Designing a minibinder against 5-hydroxyisourate hydrolase

A loop tryptophan, offering both a broad ring and a hydrogen-bond donor, marks this site on 5-hydroxyisourate hydrolase from Pseudomonadota. Nearby strands present hydrophobic side chains and histidines. The binder is a 64-residue pair of helices joined by a loop.

Target sequence: MSTNDLPRRKFIATGLALGASVIAAGEAMAQAAPAAAPAKNSGPGRLTMHAIDVWRGLPASGIRVDVSKLEGGTYRLVQSFEANKGGRSEKPLFEGENFARGSYEILLHVEEHYAKLGAQMPNPAFLTDVPIRFSIDDPSQRYHIAILLTPWSYSYYRGS

Starting binder: QSFSESESESEILEKLLRLFPIFVEEIEEDEDLTEEEKIERLFPILIEVVRMLLINERMEKAQQ

Structure prediction before any mutation:
């Protein structure tokens, strides 16, 4: 390798170190596996969320969240709250008999969040309010929506 | 130059170290996953975090 590849070498080395750390953490999790596994999906179906501020490396503590259901072609606001210190709702968004098949939106006030933190953002901000829309096919299951944020991008995925 | 680059890499590493236990907790709370599935889930998440941080750094530079 020539010396003019130094930026590529740093990138590759960073990726390899990260990959090694992930593998080591996975081995530690496997070695620490509990003696008894809990029963799968033994509780009621539910919807939970977790907002994570990747730019700060912290939970999205205090971010304002609006939750809506699709009814008659229009999203109807059902609840609003500020995420707790862990970037989560204090209770499941829906649980048990109140959790129904249908379409939902979790709207995060990302511009407000980063403005409160004093992040340097363009004017106008690139991300404003971020809508996460999804559908629930089987409300007897557990749905966990993890949401990752920076001022310039977001990513989300379903867990349980 | 070198000093500035070292600070940027240190900041990304610091953020990764703070986020790592958060994502481990996320995966351990998922009762539907086997231990092998938990490991398979963690790796892509950490890669995505690195991608998001690198994109953000690039965009912040473009704003200067």

All structures and changes in binding here are computed, and no measurement confirms them. Every edit is in the binder. Each candidate is built from and compared with the reference, the best design so far, initially the starting binder.

Problem: If you tried E5→P + S8→M + R18→M + E26→H, what outcome for binding would you anticipate?

Solution: Essentially no predicted change, so the reference stays. In the first helix, M18 trades arginine's backbone hydrogen bonds for contact with target G57 and L58. H26 loses the salt bridge to target R88 but keeps a hydrogen bond to target H50. P5 and M8 make no lasting contact. The binder shifts and its E25 picks up target R88, which may compensate.

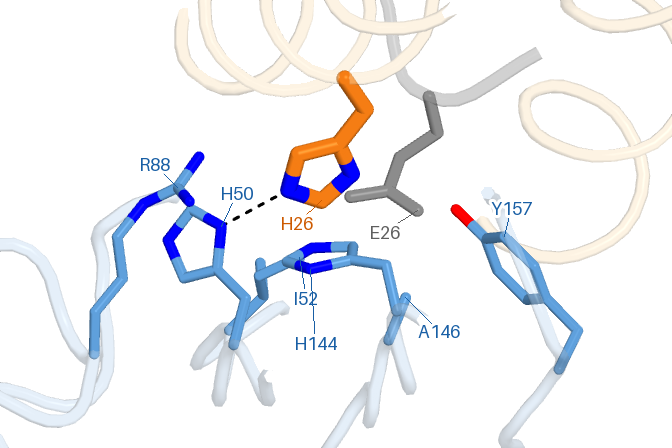
E26→H near target H50, R88 and H144, with the old side chain gray, the new one orange and target residues blue. These views use one predicted model apiece and draw its polar contacts as dashes; the text goes by what most predictions agree on, which may be fewer bonds.

Problem: Predict the consequence of R18→Y + I27→V + E31→R + M52→K for target engagement.

Solution: Probably much weaker engagement, and the candidate is dropped. M52, in the second helix, lies against target L148, L149, T150 and Y154. Lysine adds a hydrogen bond to target S155 but brings charge into a largely nonpolar patch, a plausible cost. R31 loses the salt bridge to target R142, Y18 loses the backbone hydrogen bonds, and V27 leaves target M29. No single edit can be blamed.

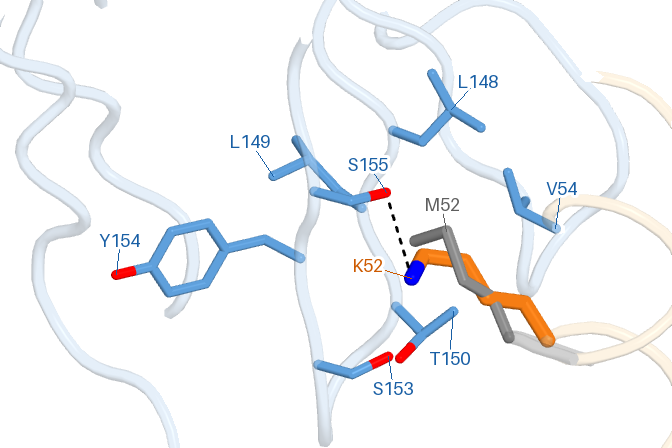
M52→K among target V54, L148, T150, Y154 and S155.

Problem: If we make E31→Q + F43→L + N56→R + E60→W, do we lose affinity?

Solution: Yes, predicted affinity falls, and the reference stands. Neutral Q31 cannot keep the salt bridge to target R142. Late in the second helix, W60 gives up glutamate's hydrogen bond to target W55, and R56 touches target W152 instead of T150. L43 moves from target V22 to I23 as the binder shifts. Lost polar contacts may contribute, but their effects are not separated.

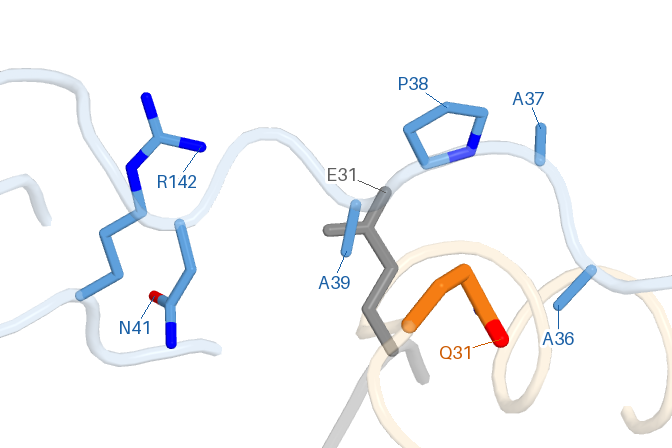
E31→Q near target A37, P38, A39 and R142.

Problem: What happens to binding in the E9→D + I22→T + E26→D + I45→E variant?

Solution: It likely stays put, as does the reference. With the binder repositioned, the shorter D26 still reaches target H50, H144 and R88. T22 keeps target I52 and trades L58 and P59 for H50, while binder L19 takes up target L58. E45 still lies against target Y157, and D9 has no stable partner. Preserved or replaced contacts may explain the tolerance.

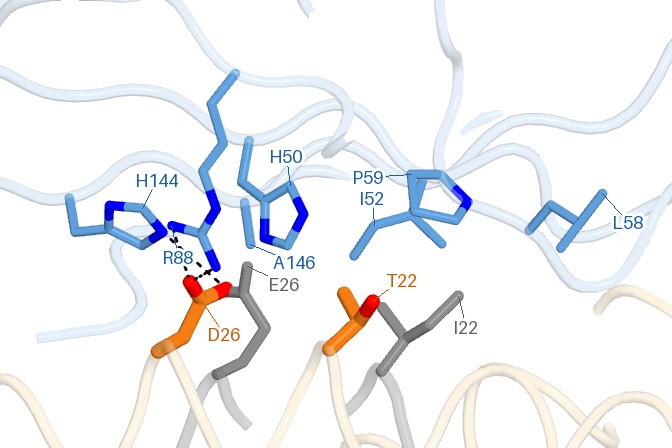
E26→D and I22→T beside target H50, I52, L58, R88 and H144.

Problem: Statement: E5→G + K15→Q + L42→I + L46→M would impair recognition of the target. True?

Solution: True, recognition is predicted to be severely impaired, and the edits are discarded. In the reference, K15 lies against target W55 and hydrogen-bonds to its backbone, L42 meets target A25, L46 meets target L18 and V22, and E5 grazes target K10. The candidate cannot be placed reliably on the target, so its contacts offer no explanation.

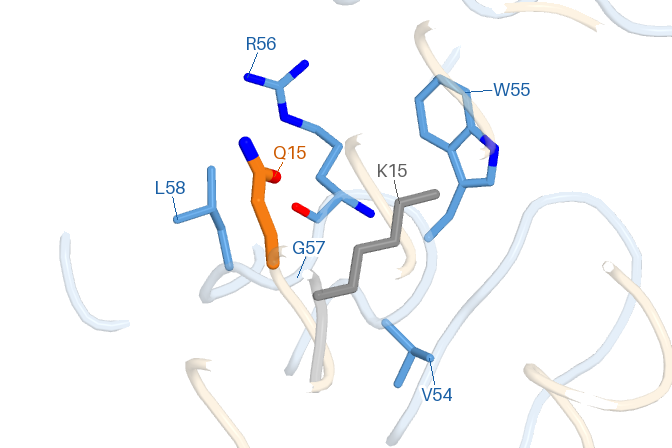
K15→Q near target W55, R56 and G57, with the variant laid onto the earlier design's pose.

Problem: Gain, loss or no change from P44→M?

Solution: A predicted gain, and this candidate becomes the reference. Neither side chain holds a contact with the target here. Proline lacks a backbone amide hydrogen and disrupts helices, so methionine may help by steadying the second helix. Along that helix, binder E35, R41 and N56 gain contacts with target A30, Y157 and W152 respectively, though K38 and V50 lose contacts.

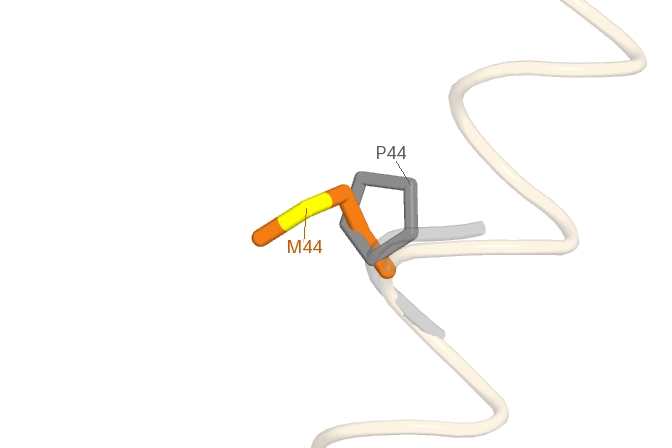
P44→M, with no target residue close enough to be drawn.

Problem: If you tried E26→M, what would you anticipate for binding?

Solution: Essentially no predicted change, so the edit is not kept. Glutamate's hydrogen bonds to target H50 and H144 and its salt bridge to target R88 disappear. Methionine rests against both histidines and reaches target A146. Nonpolar contact seems to make up for the polar bonds.

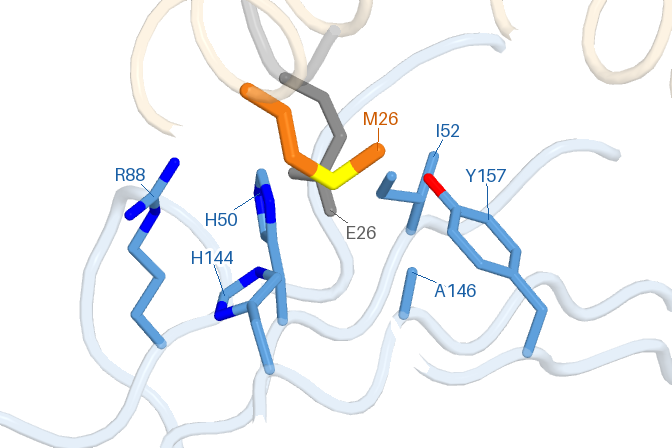
E26→M beside target H50, R88, H144 and A146.

Problem: Predict the consequence of K15→Q + F20→K + D30→N + N56→I for target engagement.

Solution: Probably weaker engagement, and the reference is retained. Q15 hydrogen-bonds to the backbone of target V54 and W55 but no longer lies against the tryptophan, which I56 now touches. K20 loses phenylalanine's contact with target A25. In the loop, N30 swaps hydrogen bonds to target S160 for one to the G159 backbone, while binder E31 and D32 lose target R142 and S160 respectively. A loosened loop is one possible cause.

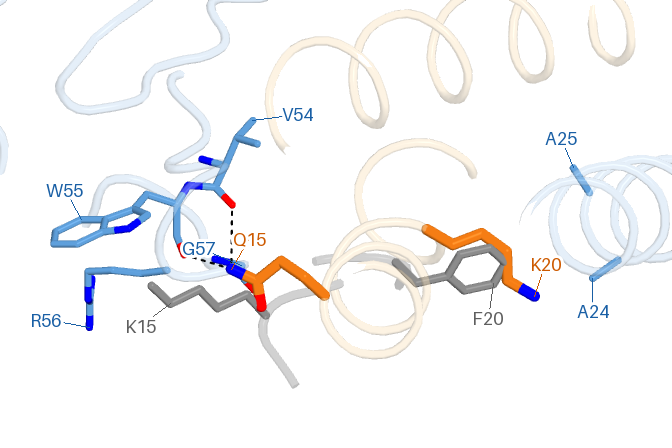
K15→Q and F20→K with target A25, V54, W55 and G57.

Problem: If we make E28→A, do we lose affinity?

Solution: No, predicted affinity is kept, and the reference is unchanged. Both side chains merely brush target M29 from the end of the first helix, so there is apparently little to lose. Binder E29 also drops its salt bridge to target R88 without evident cost.

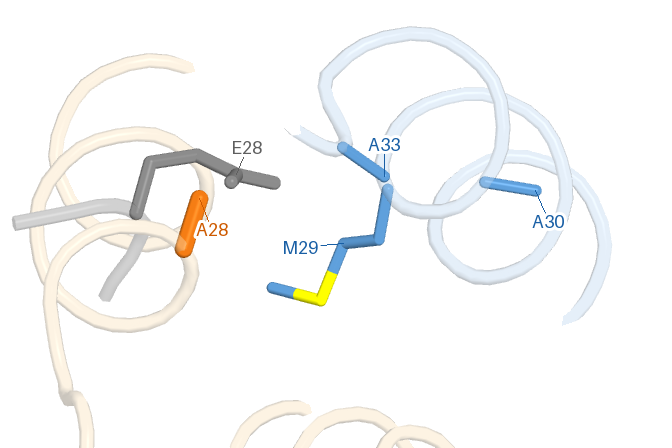
E28→A near target M29, A30 and A33.

Problem: What happens to binding in the M59→W variant?

Solution: It likely holds level, and M59 remains. Near the end of the second helix, methionine and tryptophan both lean on target W152. The larger ring finds no new partner, which may be why it adds nothing.

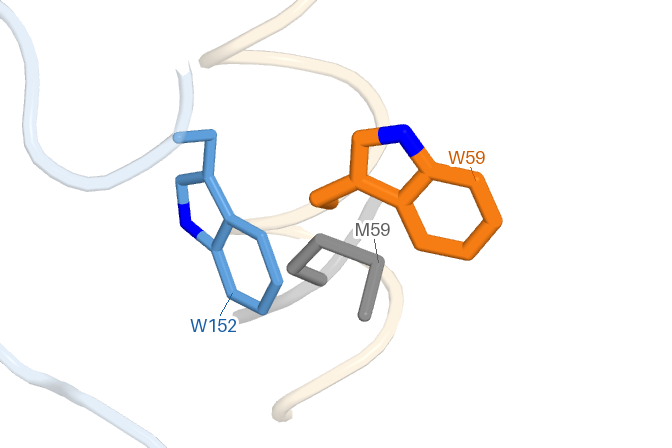
M59→W beside target W152.

Problem: Statement: M59→Q would impair recognition of the target. True?

Solution: Not true; predicted recognition stays steady, and the reference carries on. Glutamine preserves methionine's contact with target W152. Aliphatic, aromatic and polar side chains all serve here, suggesting an undemanding edge of the interface.

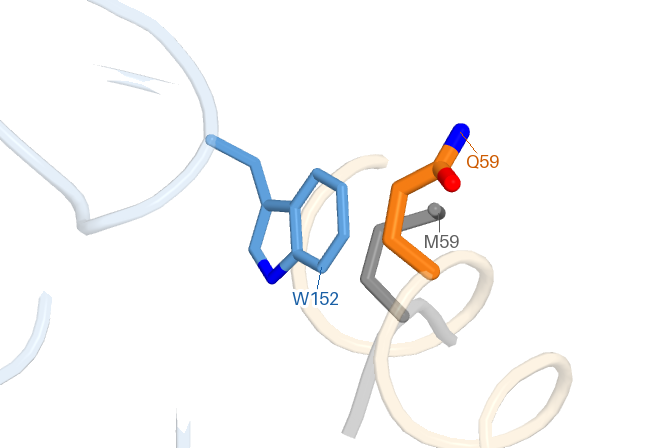
M59→Q beside target W152.

Problem: Gain, loss or no change from E48→D?

Solution: No predicted change, and E48 stays. Aspartate, one carbon shorter, loses some close contact with target S155 but keeps the hydrogen bond to it. Either carboxylate appears able to reach this serine from the second helix.

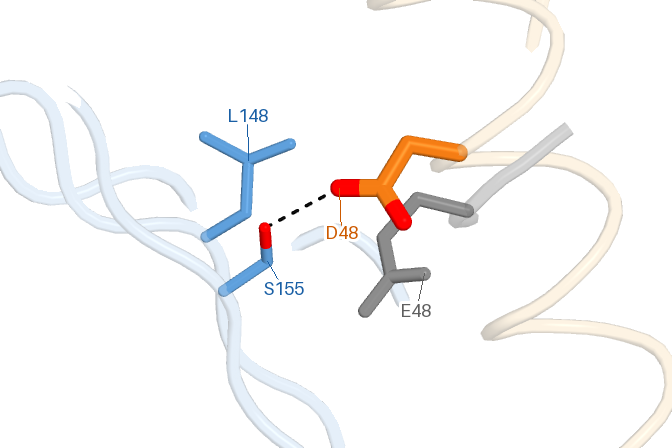
E48→D near target L148 and S155.

Problem: If you tried E26→Y + D30→E + L42→H + I45→M, what would you anticipate for binding?

Solution: A predicted decline, so none is carried forward. Bulky Y26 touches target H50, I52 and R88 and hydrogen-bonds to the target G86 backbone, but leaves target H144. E30 loses aspartate's hydrogen bonds to target S160, as does neighbouring binder D32. H42 loses leucine's faint contact with target M29, while M45 adds target L148 to Y157. The loop is again a suspect, though untested alone.

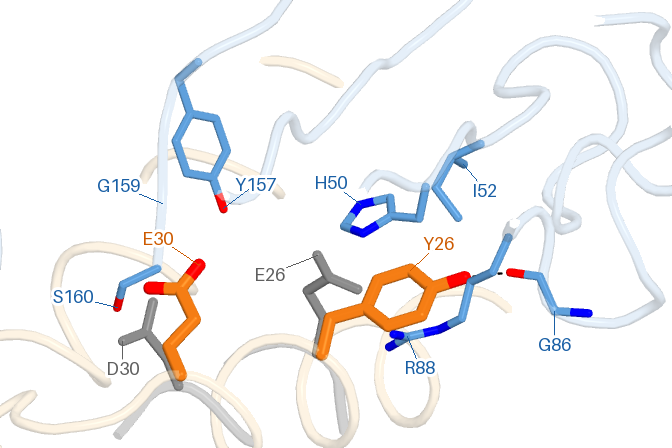
E26→Y and D30→E with target H50, R88 and S160, the old binder laid onto the new pose.

Problem: Predict the consequence of E31→N for target engagement.

Solution: Probably no change in engagement, and the reference stays. Asparagine gives up the salt bridge to target R142 and a hydrogen bond to target S42, only skimming target P38 and S42. The bridge thus seems dispensable, and its loss alone is a poor explanation for the earlier declines.

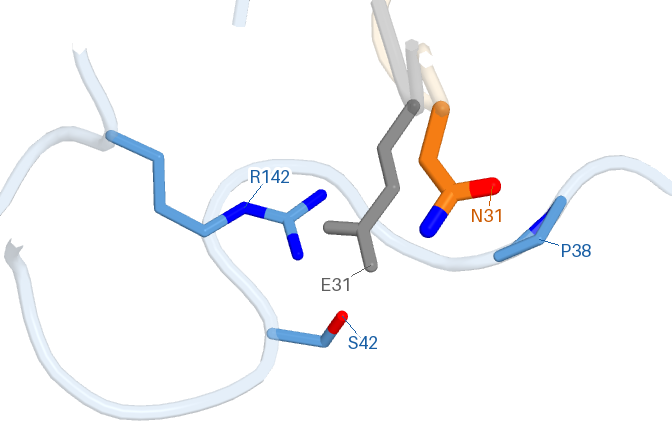
E31→N near target P38, S42 and R142.

Problem: If we make K15→R + E26→M + E28→S + I45→L, do we lose affinity?

Solution: No, we are predicted to gain it, and this becomes the reference. R15 keeps lysine's hold on target W55 and touches target R56 in place of G57. M26 exchanges polar bonds for nonpolar contact with target H50, I52, H144 and A146. L45 adds target L148 to Y157, and S28 has no lasting partner. Broader nonpolar contact may help, but E26→M alone made no difference, so the gain seems to need at least one other edit.

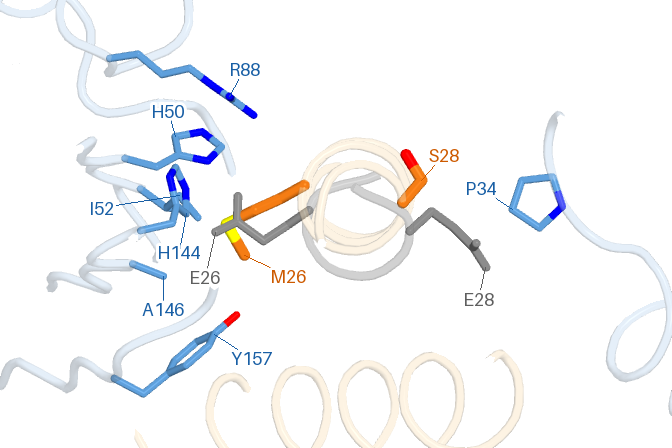
E26→M and E28→S with target H50, I52, H144 and A146.

Problem: What happens to binding in the F43→G variant?

Solution: It likely stays where it is, and F43 is kept. In this reference, the phenylalanine has no persistent target contact, and glycine only grazes target G19, V22 and I23. Removing the ring therefore seems to take little from the interface.

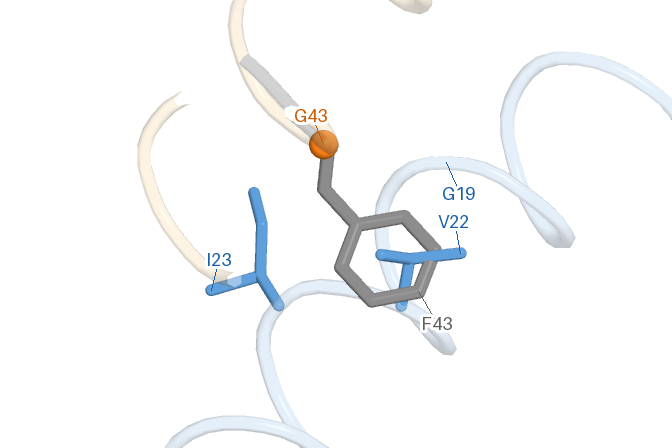
F43→G near target G19, V22 and I23, with the old binder laid onto the new pose.

The best design overall carries K15→R + E26→M + E28→S + P44→M + I45→L. It is predicted to bind better than the start, with a confidently modelled interface in which its M44 now touches target Y157.

Final binder: QSFSESESESEILERLLRLFPIFVEMISEDEDLTEEEKIERLFMLLIEVVRMLLINERMEKAQQ

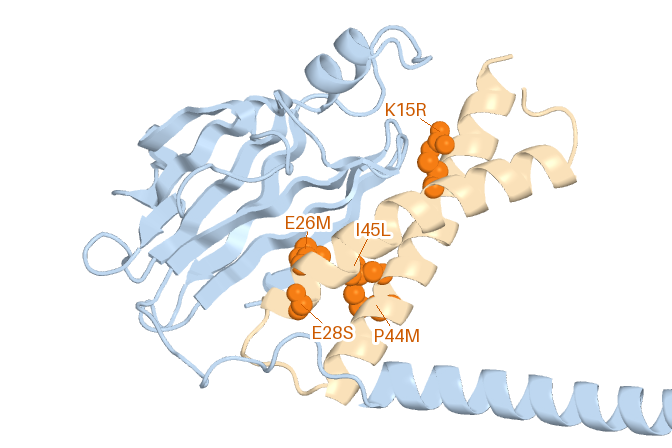
The final complex, with the target pale blue, the binder pale orange and side chains that differ from the start as orange spheres.

For this target, the predictions favor an uninterrupted second helix, with methionine rather than proline at binder position 44, and a mostly nonpolar binding face. Binder L19, I22, F23 and M26 cover the patch around target I52, V54 and L58, while binder L45, V49, M52 and L53 span target V54, L148, T150 and Y157. Several of these were never varied, so their roles rest on modelled contacts alone.

Around that face, the favored design has a long basic side chain at binder position 15 against target W55, and E60 hydrogen-bonding to the same tryptophan. Either acid suits binder position 48, facing target S155, and binder D30 and D32 hold target S160. Binder position 26 accepts glutamate or methionine, and positions 28, 31, 43 and 59 tolerate the single edits tried.

The predictions argue against charge at binder position 52, replacing D30 or E60, and glutamine at 15. These edits appear only in combinations that fared worse, so each is a caution rather than an established cause.